# Editing a nanobody against a YqcC family protein

The starting design was a nanobody (VHH) of 124 residues, directed at a YqcC family protein from Thalassotalea. It had no well-defined way of sitting on that target, so none of its initial contacts could be assigned reliably. All the structures and effects described here came from a structural model, and they are plausible predictions that have not been checked by experiment.

Target sequence: MNKSQQLKDLLVALQSELEVLALWQTELPSAAQLASTQPFCVDTLRFEQWLQFIFIPRISAMMDAKQPLPSQISLCPMAEESFKSHGEKAAKLINTIADIDELLSGQRHQTLFVQPQEFRL

Starting nanobody sequence: QVQLVESGGGLVQAGGSLRLSCAASRRISDFFDMAWFRQAPGKEREFVAKINLFLGTTTYGDSVKGRFTISRDNAEYLVYLQMDSLKPEDTAVYYCAASNDISGSSSEEAYAYWGQGTQVTVSS

Structure prediction before any mutation:
Amino acid sequence: MNKSQQLKDLLVALQSELEVLALWQTELPSAAQLASTQPFCVDTLRFEQWLQFIFIPRISAMMDAKQPLPSQISLCPMAEESFKSHGEKAAKLINTIADIDELLSGQRHQTLFVQPQEFRL
Amino acid sequence: QVQLVESGGGLVQAGGSLRLSCAASRRISDFFDMAWFRQAPGKEREFVAKINLFLGTTTYGDSVKGRFTISRDNAEYLVYLQMDSLKPEDTAVYYCAASNDISGSSSEEAYAYWGQGTQVTVSS
């Protein structure tokens, strides 16, 4: 399975895990929220909103246009902090995000819910 | 191999308007963001405006909000900065910059590619 297909599967899994946790919303953030000067729009969006409305659509569009994918990416630290209150319910979500980081950057900076090597994709 | 070249700077009276252009050596949609920064004499370089090249959303520094407008051309090789209601405090060298930082930060460290700058002087 090539990198682009693996990434497509991971983005599908990412949306599914956000839906399972009731973190996928139907309302579009305002233009003002999307115009943040801060990384990940941390002052105007929750991290799941950034994933839903910025990250997933941008990466999907890049794959469709056959553009180079980002190779310097580390989402998992933000995910672990943002989903702390979900505890173990967020384990699959965190692992999916860590899989995306590893696929794109070759690095896995996960500290929570680390799976044994034999269960990773 | 990325080149950014600013043009359109000059001398203008306070209350006047000026339009800056930034020409890119490749299609601007290849970047996540493009932005304008400026540096007045003796001051730190400051963020002026950016455009997210995927979403089309625009972001402005507080000192220019409502007076400046960032936009892009249809051919996707130019970014513009329309500057209206200019003040002497807007006098600076204006720089075009481009970023591949997916986080969308407006700090200058997020920008990998820079032009050489164009001087804007606003006289009273």

Residues are numbered sequentially along each chain, without an antibody numbering scheme. CDR1, CDR2 and CDR3 are the nanobody's variable loops. Each candidate carried one edit and was compared with the baseline, meaning the best design up to that point. Edits always refer to binder residues.

## Candidate 1: Thr57Met

The CDR2 edit Thr57Met was predicted to leave binding about the same. It exchanged a short, polar side chain for a long, flexible, nonpolar one, which lay against target Leu34. Methionine and leucine are chemically compatible, but this contact brought no clear benefit, and the starting design remained the baseline.

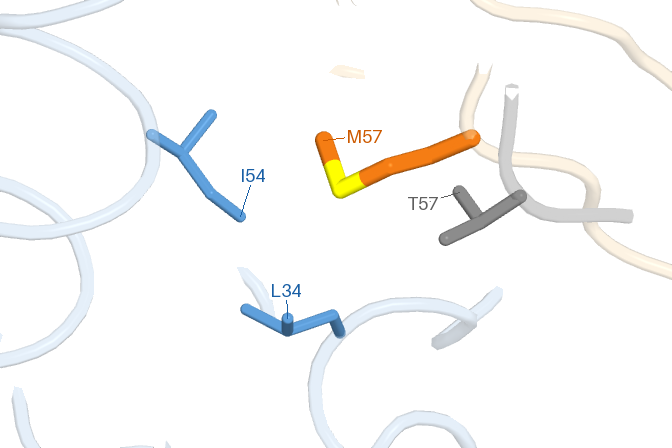
Thr57Met near target Leu34 and Ile54, with the old side chain in gray, the new one in orange and target residues in blue. Each close-up shows one of several predicted models, with close polar atoms joined by dashes; the text follows the consensus of the predictions, so the two can differ.

## Candidate 2: Thr57Ile

At the same position, Thr57Ile was predicted to improve binding. Where the starting design had no reliable placement, Ile57 now rested on target Ala31, Leu34 and Ala35. Isoleucine branches close to the backbone, as threonine does, but has no hydroxyl group. It probably suited this nonpolar patch while offering a more compact, less mobile shape than methionine. The edit was carried forward.

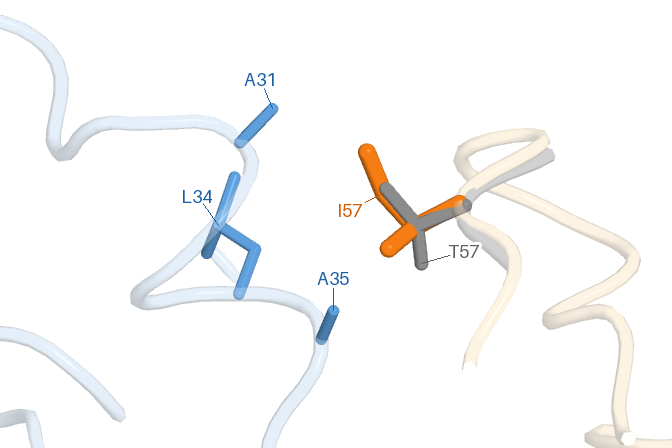
Thr57Ile beside target Ala31, Leu34 and Ala35.

## Candidate 3: Ser103Gly

For Ser103Gly, in CDR3, the predicted effect was strongly negative. Ser103 had nestled against target Pro39 and Phe40, with a hydrogen bond between its backbone and that of Phe40. With glycine, the nanobody could no longer be placed with confidence. Glycine can form the same bond in principle, so the likely costs were lost side-chain contact and a looser loop. The baseline kept serine.

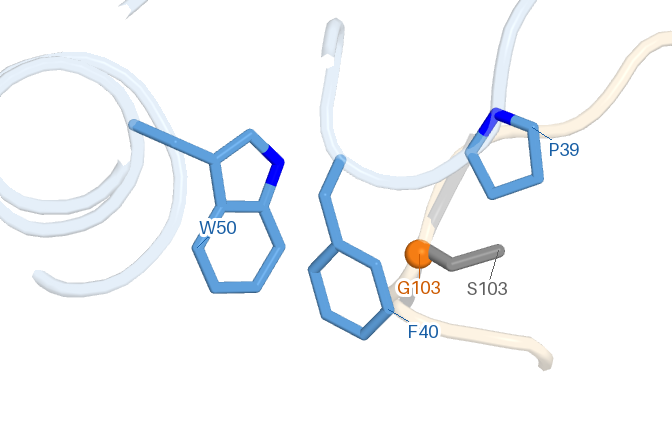
Ser103Gly with target Pro39, Phe40 and Trp50.

## Candidate 4: Ser106Ala

Further along CDR3, Ser106Ala was predicted to be advantageous. Both residues lay against target Thr37 and shared a main-chain hydrogen bond with it. After the edit, the binder's framework residue Phe47 also met Thr37. Removing the hydroxyl may have allowed a closer fit, or spared a polar group the cost of leaving water. Ala106 joined Ile57 in the baseline.

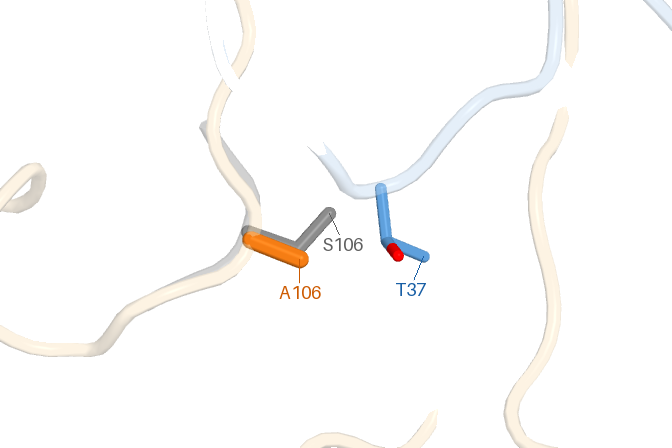
Ser106Ala next to target Thr37.

## Candidate 5: Phe32Val

The CDR1 edit Phe32Val was predicted to be tolerated, with no clear gain. The phenylalanine had spanned target Arg58, Met62 and Pro70, whereas valine reached only Arg58. Binder Phe54 shifted from target Pro57 to Met62 and Gln67, and target Arg58 traded a hydrogen bond to the backbone of binder Phe31 for one to binder Ile102. These adjustments may have compensated for the smaller side chain. The edit was not kept.

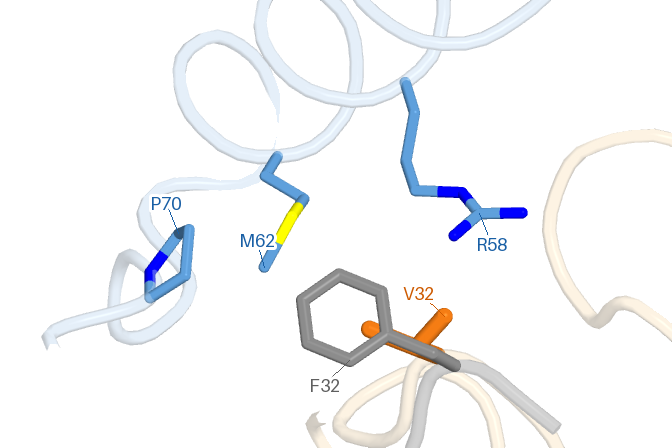
Phe32Val with target Arg58, Met62 and Pro70.

## Candidate 6: Asp30Glu

Asp30Glu, also in CDR1, had a neutral predicted effect. Aspartate had only grazed target Gln67, and the longer glutamate brushed both Gln67 and Arg58. An acidic side chain can pair with arginine, but no such salt bridge appeared here. The position seemed too peripheral for the extra length to matter, and the baseline was unchanged.

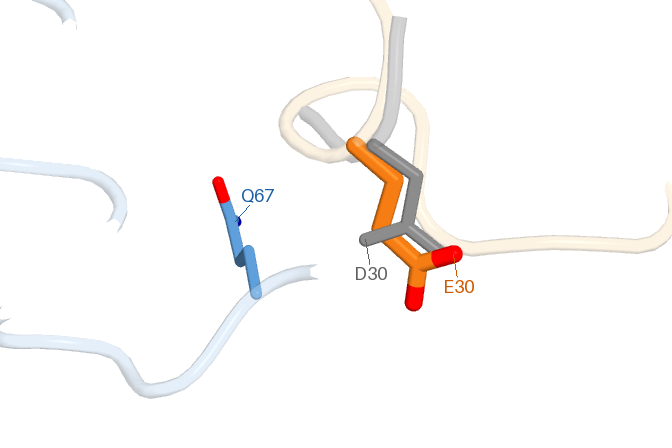
Asp30Glu near target Gln67.

## Candidate 7: Phe54Trp

In CDR2, Phe54Trp made little difference to predicted binding. Phenylalanine had covered target Pro57, Arg58 and Ala61. Tryptophan left Pro57, retained the others and extended to target Met62, Ala65 and Gln67. Binder Leu55 also gained contact with target Ile54 and Pro57, as did binder Thr59 with target Thr37. The contacts did not explain why this broader footprint brought no benefit. The baseline stood.

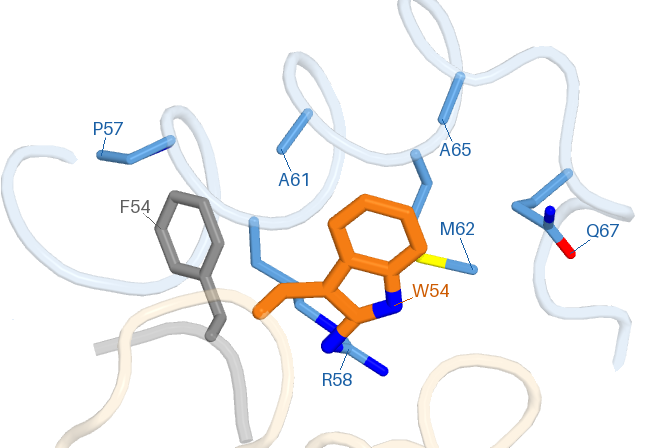
Phe54Trp among target Pro57, Arg58, Ala61, Met62, Ala65 and Gln67.

## Candidate 8: Ser103Ile

Ser103Ile was predicted to impair binding severely. Isoleucine preserved this CDR3 position's contacts with target Pro39 and Phe40, including the backbone hydrogen bond, and also reached target Trp50. Neighboring binder Ile102 gained contact with target Arg58. Nothing in those contacts accounted for the loss, although a bulky, branched residue might have strained the loop. Serine was retained.

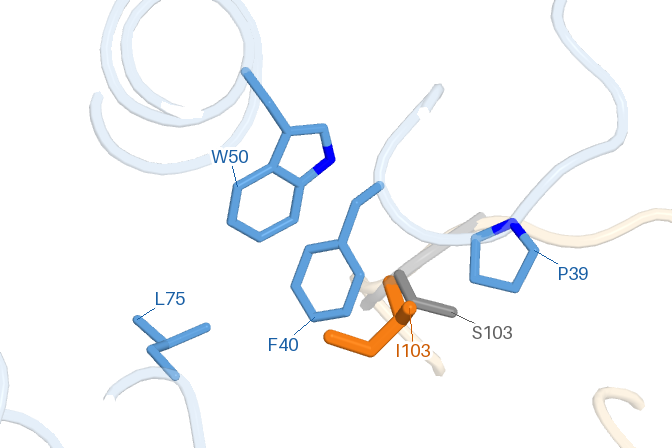
Ser103Ile with target Pro39, Phe40, Trp50 and Leu75.

## Candidate 9: Ile57Phe

The predicted effect of Ile57Phe, in CDR2, was large and negative. In this baseline, isoleucine touched target Leu34 and Ala35, while the aromatic ring met only Leu34. Binder Phe31 also lost its backbone hydrogen bond to target Arg58, and binder Phe54 moved from target Pro57 to Met62 and Gln67. The ring was probably too large for the patch and disturbed the wider fit. Ile57 stayed.

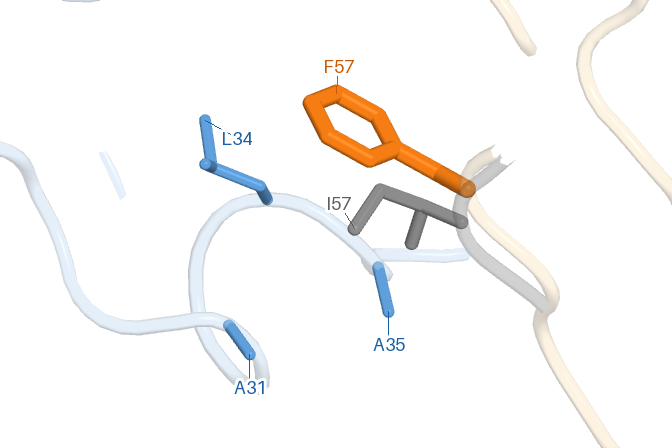
Ile57Phe beside target Ala31, Leu34 and Ala35.

## Candidate 10: Thr59Glu

Thr59Glu, another CDR2 edit, was predicted to be highly damaging. Threonine had leaned on target Ala35 and formed a hydrogen bond to its backbone, but the glutamate variant had no dependable orientation. Glutamate is longer and, when charged, cannot donate a hydrogen bond as a hydroxyl can. Either feature could have spoiled this close approach to the target. The edit was discarded.

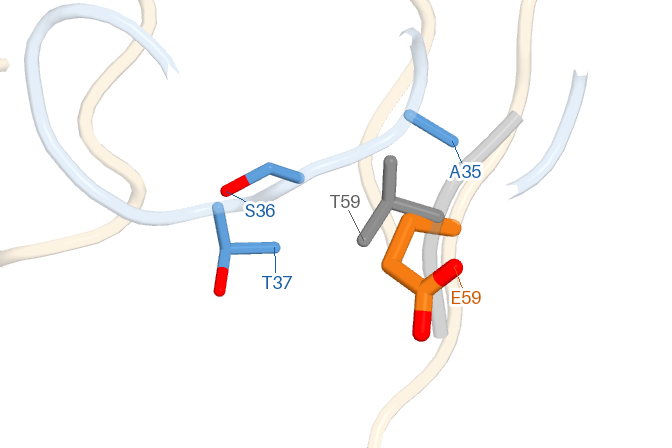
Thr59Glu with target Ala35, Ser36 and Thr37.

## Candidate 11: Ser103Leu

In CDR3, Ser103Leu was predicted to impair binding greatly. Serine's contacts with target Pro39 and Phe40 gave way to an uncertain arrangement of the whole complex. Leucine branches further from the backbone than isoleucine, so the branch point alone could not explain both losses. Together with glycine, they suggested a site that needed a side chain, but a small and perhaps polar one. The baseline did not change.

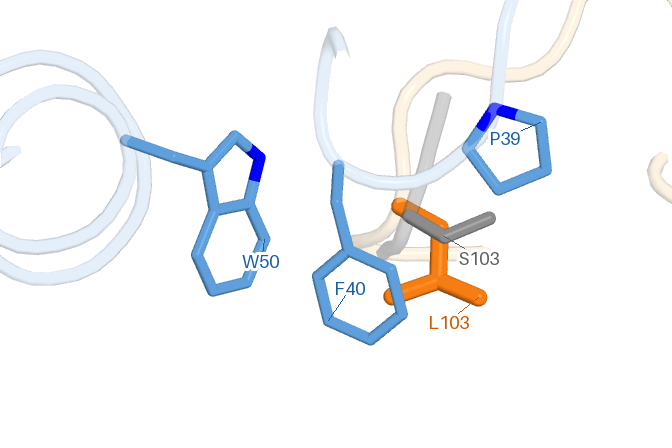
Ser103Leu near target Pro39, Phe40 and Trp50.

## Candidate 12: Ala106Tyr

Ala106Tyr had a strongly negative predicted effect. Alanine had held this part of CDR3 against target Thr37, backbone bonded to backbone, whereas tyrosine left the nanobody without a convincing placement. Such a bond draws two chains close together, which probably left no room for an aromatic ring. Alanine remained in the baseline.

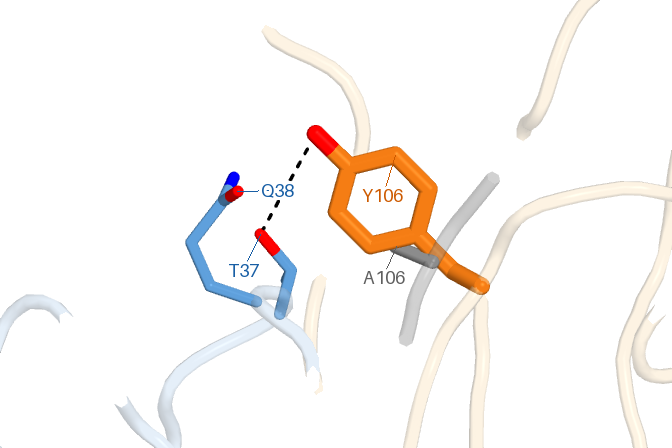
Ala106Tyr beside target Thr37 and Gln38.

## Candidate 13: Lys50Gly

The CDR2 edit Lys50Gly was predicted to be very damaging. Lysine had made only glancing contact with target Ser36, yet without it the binding geometry became uncertain. So slight a contact did not explain the result. Lys50 may have supported the nanobody's own loops, or glycine may have made the backbone too flexible. Lysine was kept.

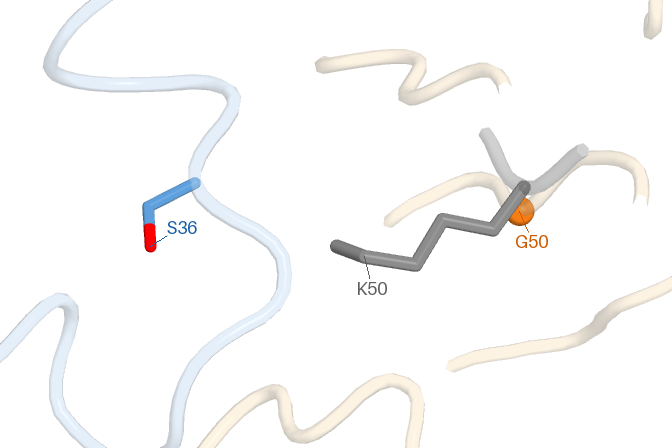
Lys50Gly near target Ser36.

## Candidate 14: Phe32Tyr

With Phe32Tyr, in CDR1, predicted binding was essentially unchanged. Tyrosine kept the ring's contacts with target Arg58, Met62 and Pro70. Target Arg58 gained a salt bridge with binder Asp33 but lost its hydrogen bond to the backbone of binder Phe31, while binder Phe54 exchanged target Pro57 for Met62 and Gln67. The gains and losses may have cancelled out, and the baseline retained Phe32.

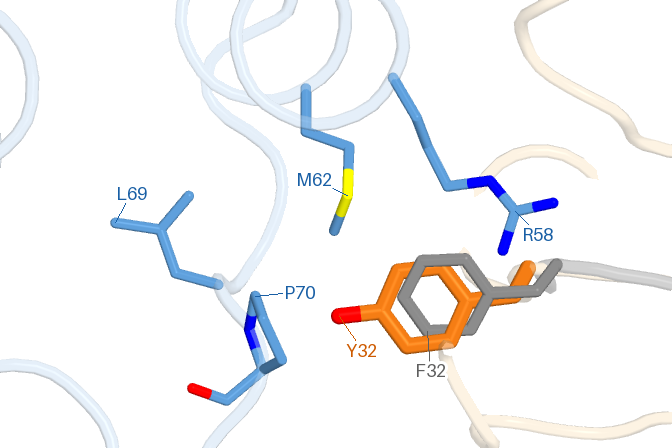
Phe32Tyr with target Arg58, Met62, Leu69 and Pro70.

## Candidate 15: Gly104Lys

Gly104Lys, in CDR3, was predicted to impair binding sharply. Glycine had skimmed target Ser36, Thr37 and Gln38, and no trustworthy pose emerged with lysine. Glycine fits tight spaces and allows backbone angles that other residues resist, so a long, charged replacement could have crowded the target or reshaped the loop. The edit was dropped.

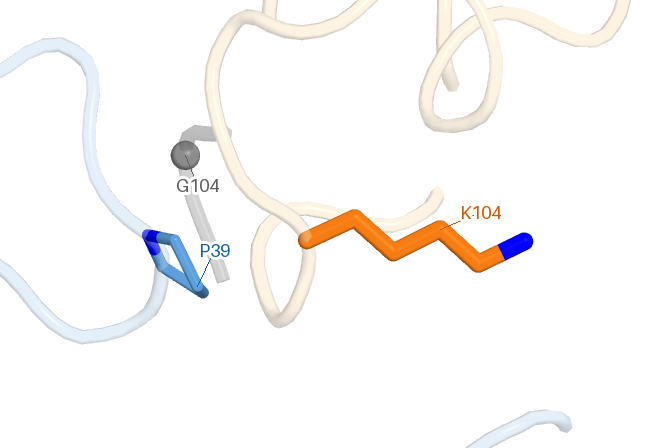
Gly104Lys near target Pro39, with the variant laid onto the earlier design's pose.

## Candidate 16: Ile57Thr

Ile57Thr restored the original CDR2 residue, and its predicted effect was negative. Threonine still touched target Ala35 but lost isoleucine's contact with target Leu34. Among the residues tried here, only isoleucine engaged Leu34 and Ala35 together, which supported the inference that both shape and nonpolar character mattered. The baseline kept Ile57.

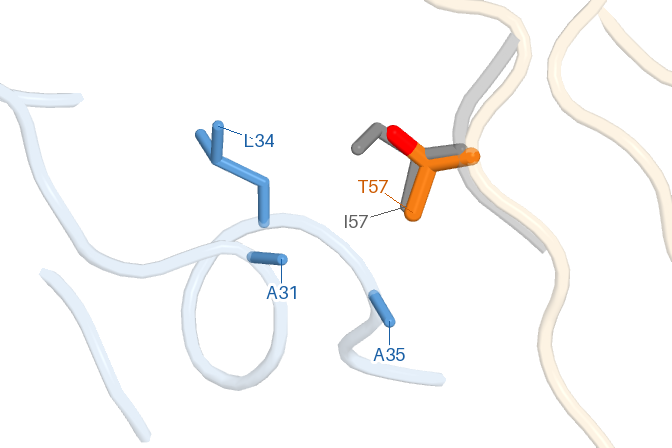
Ile57Thr beside target Ala31, Leu34 and Ala35.

## Candidate 17: Phe54Gln

Phe54Gln, in CDR2, was predicted to improve binding greatly. Phenylalanine had lain across target Pro57, Arg58 and Ala61. Glutamine instead rested against target Arg58 and Met62 and formed a hydrogen bond to Arg58, for which its amide oxygen is a natural partner.

The binder's CDR1 contacts changed too. Ser29 gained a hydrogen bond to target Gln67, Asp33 formed a salt bridge with target Arg58, and the backbone hydrogen bond to that arginine passed from binder Phe31 to Phe32. In CDR3, Ile102 lost contact with target Ile59. The benefit probably came from the polar network as a whole, since the Asp33 salt bridge had also appeared with Phe32Tyr without a net gain. Gln54 entered the baseline.

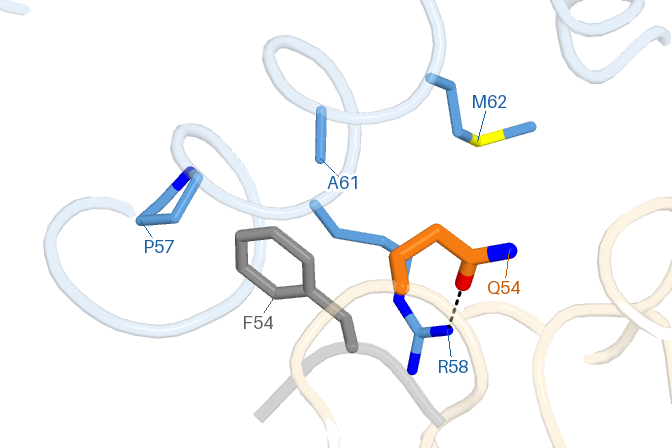
Phe54Gln with target Pro57, Arg58, Ala61 and Met62.

## Candidate 18: Arg27Lys

The CDR1 edit Arg27Lys was predicted to be tolerated but brought no advantage. Arginine had only brushed target Gln67, and lysine had no consistent contact with the target. Keeping the positive charge at the rim of the interface apparently changed little, and the baseline stayed as it was.

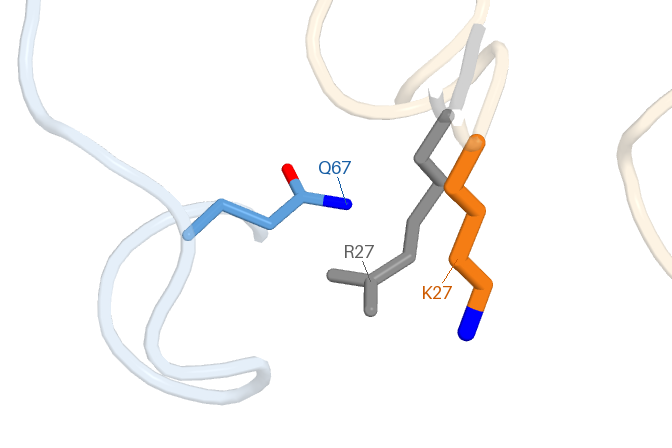
Arg27Lys near target Gln67.

## The resulting design: Phe54Gln, Thr57Ile and Ser106Ala

The best design overall was candidate 17, which combined Phe54Gln with the earlier Thr57Ile and Ser106Ala. It was predicted to bind far better than the starting nanobody, and its interface was modelled with confidence.

Final nanobody sequence: QVQLVESGGGLVQAGGSLRLSCAASRRISDFFDMAWFRQAPGKEREFVAKINLQLGITTYGDSVKGRFTISRDNAEYLVYLQMDSLKPEDTAVYYCAASNDISGSASEEAYAYWGQGTQVTVSS

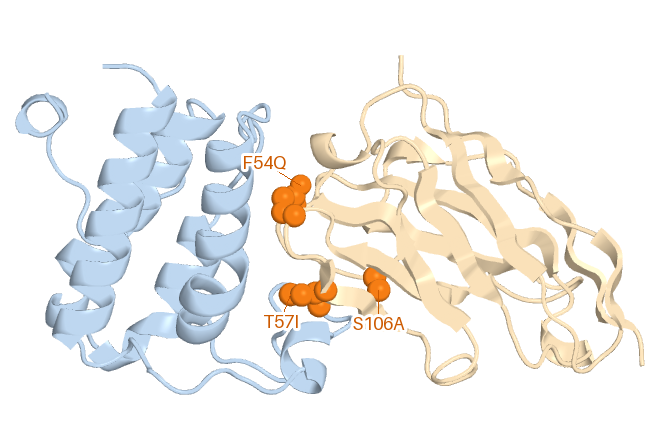
The whole final complex, with the target in pale blue, the binder in pale orange and the side chains that differ from the start as orange spheres.

## What this target wants from a binder

Around target Arg58, the predictions favored polar partners with nonpolar support. On the binder, Gln54 and the backbone of Phe32 supplied hydrogen bonds, Asp33 supplied the opposite charge, and Ser29 bonded to nearby target Gln67. Binder Phe32 and Leu55 covered the adjoining surface, although valine and tyrosine were also tolerated at position 32.

At target Leu34 and Ala35, they favored a compact, branched, nonpolar residue at binder position 57, with Thr59 alongside to bond to the target backbone. Along the target loop from Thr37 to Phe40, they favored small CDR3 residues that let the backbones meet: Ser103, Gly104 and Ala106. Binder Phe47 and Ser105 also lined this loop, and Ile102 sat against the target's nonpolar Trp50, Phe55 and Ile73, but these positions were never edited.

The predictions argued against bulky residues at binder positions 103, 104 and 106, phenylalanine or threonine at 57, glutamate at 59, and glycine at 50 or 103. Overall, they favored a close fit and well-matched hydrogen bonds over simply covering more of the target.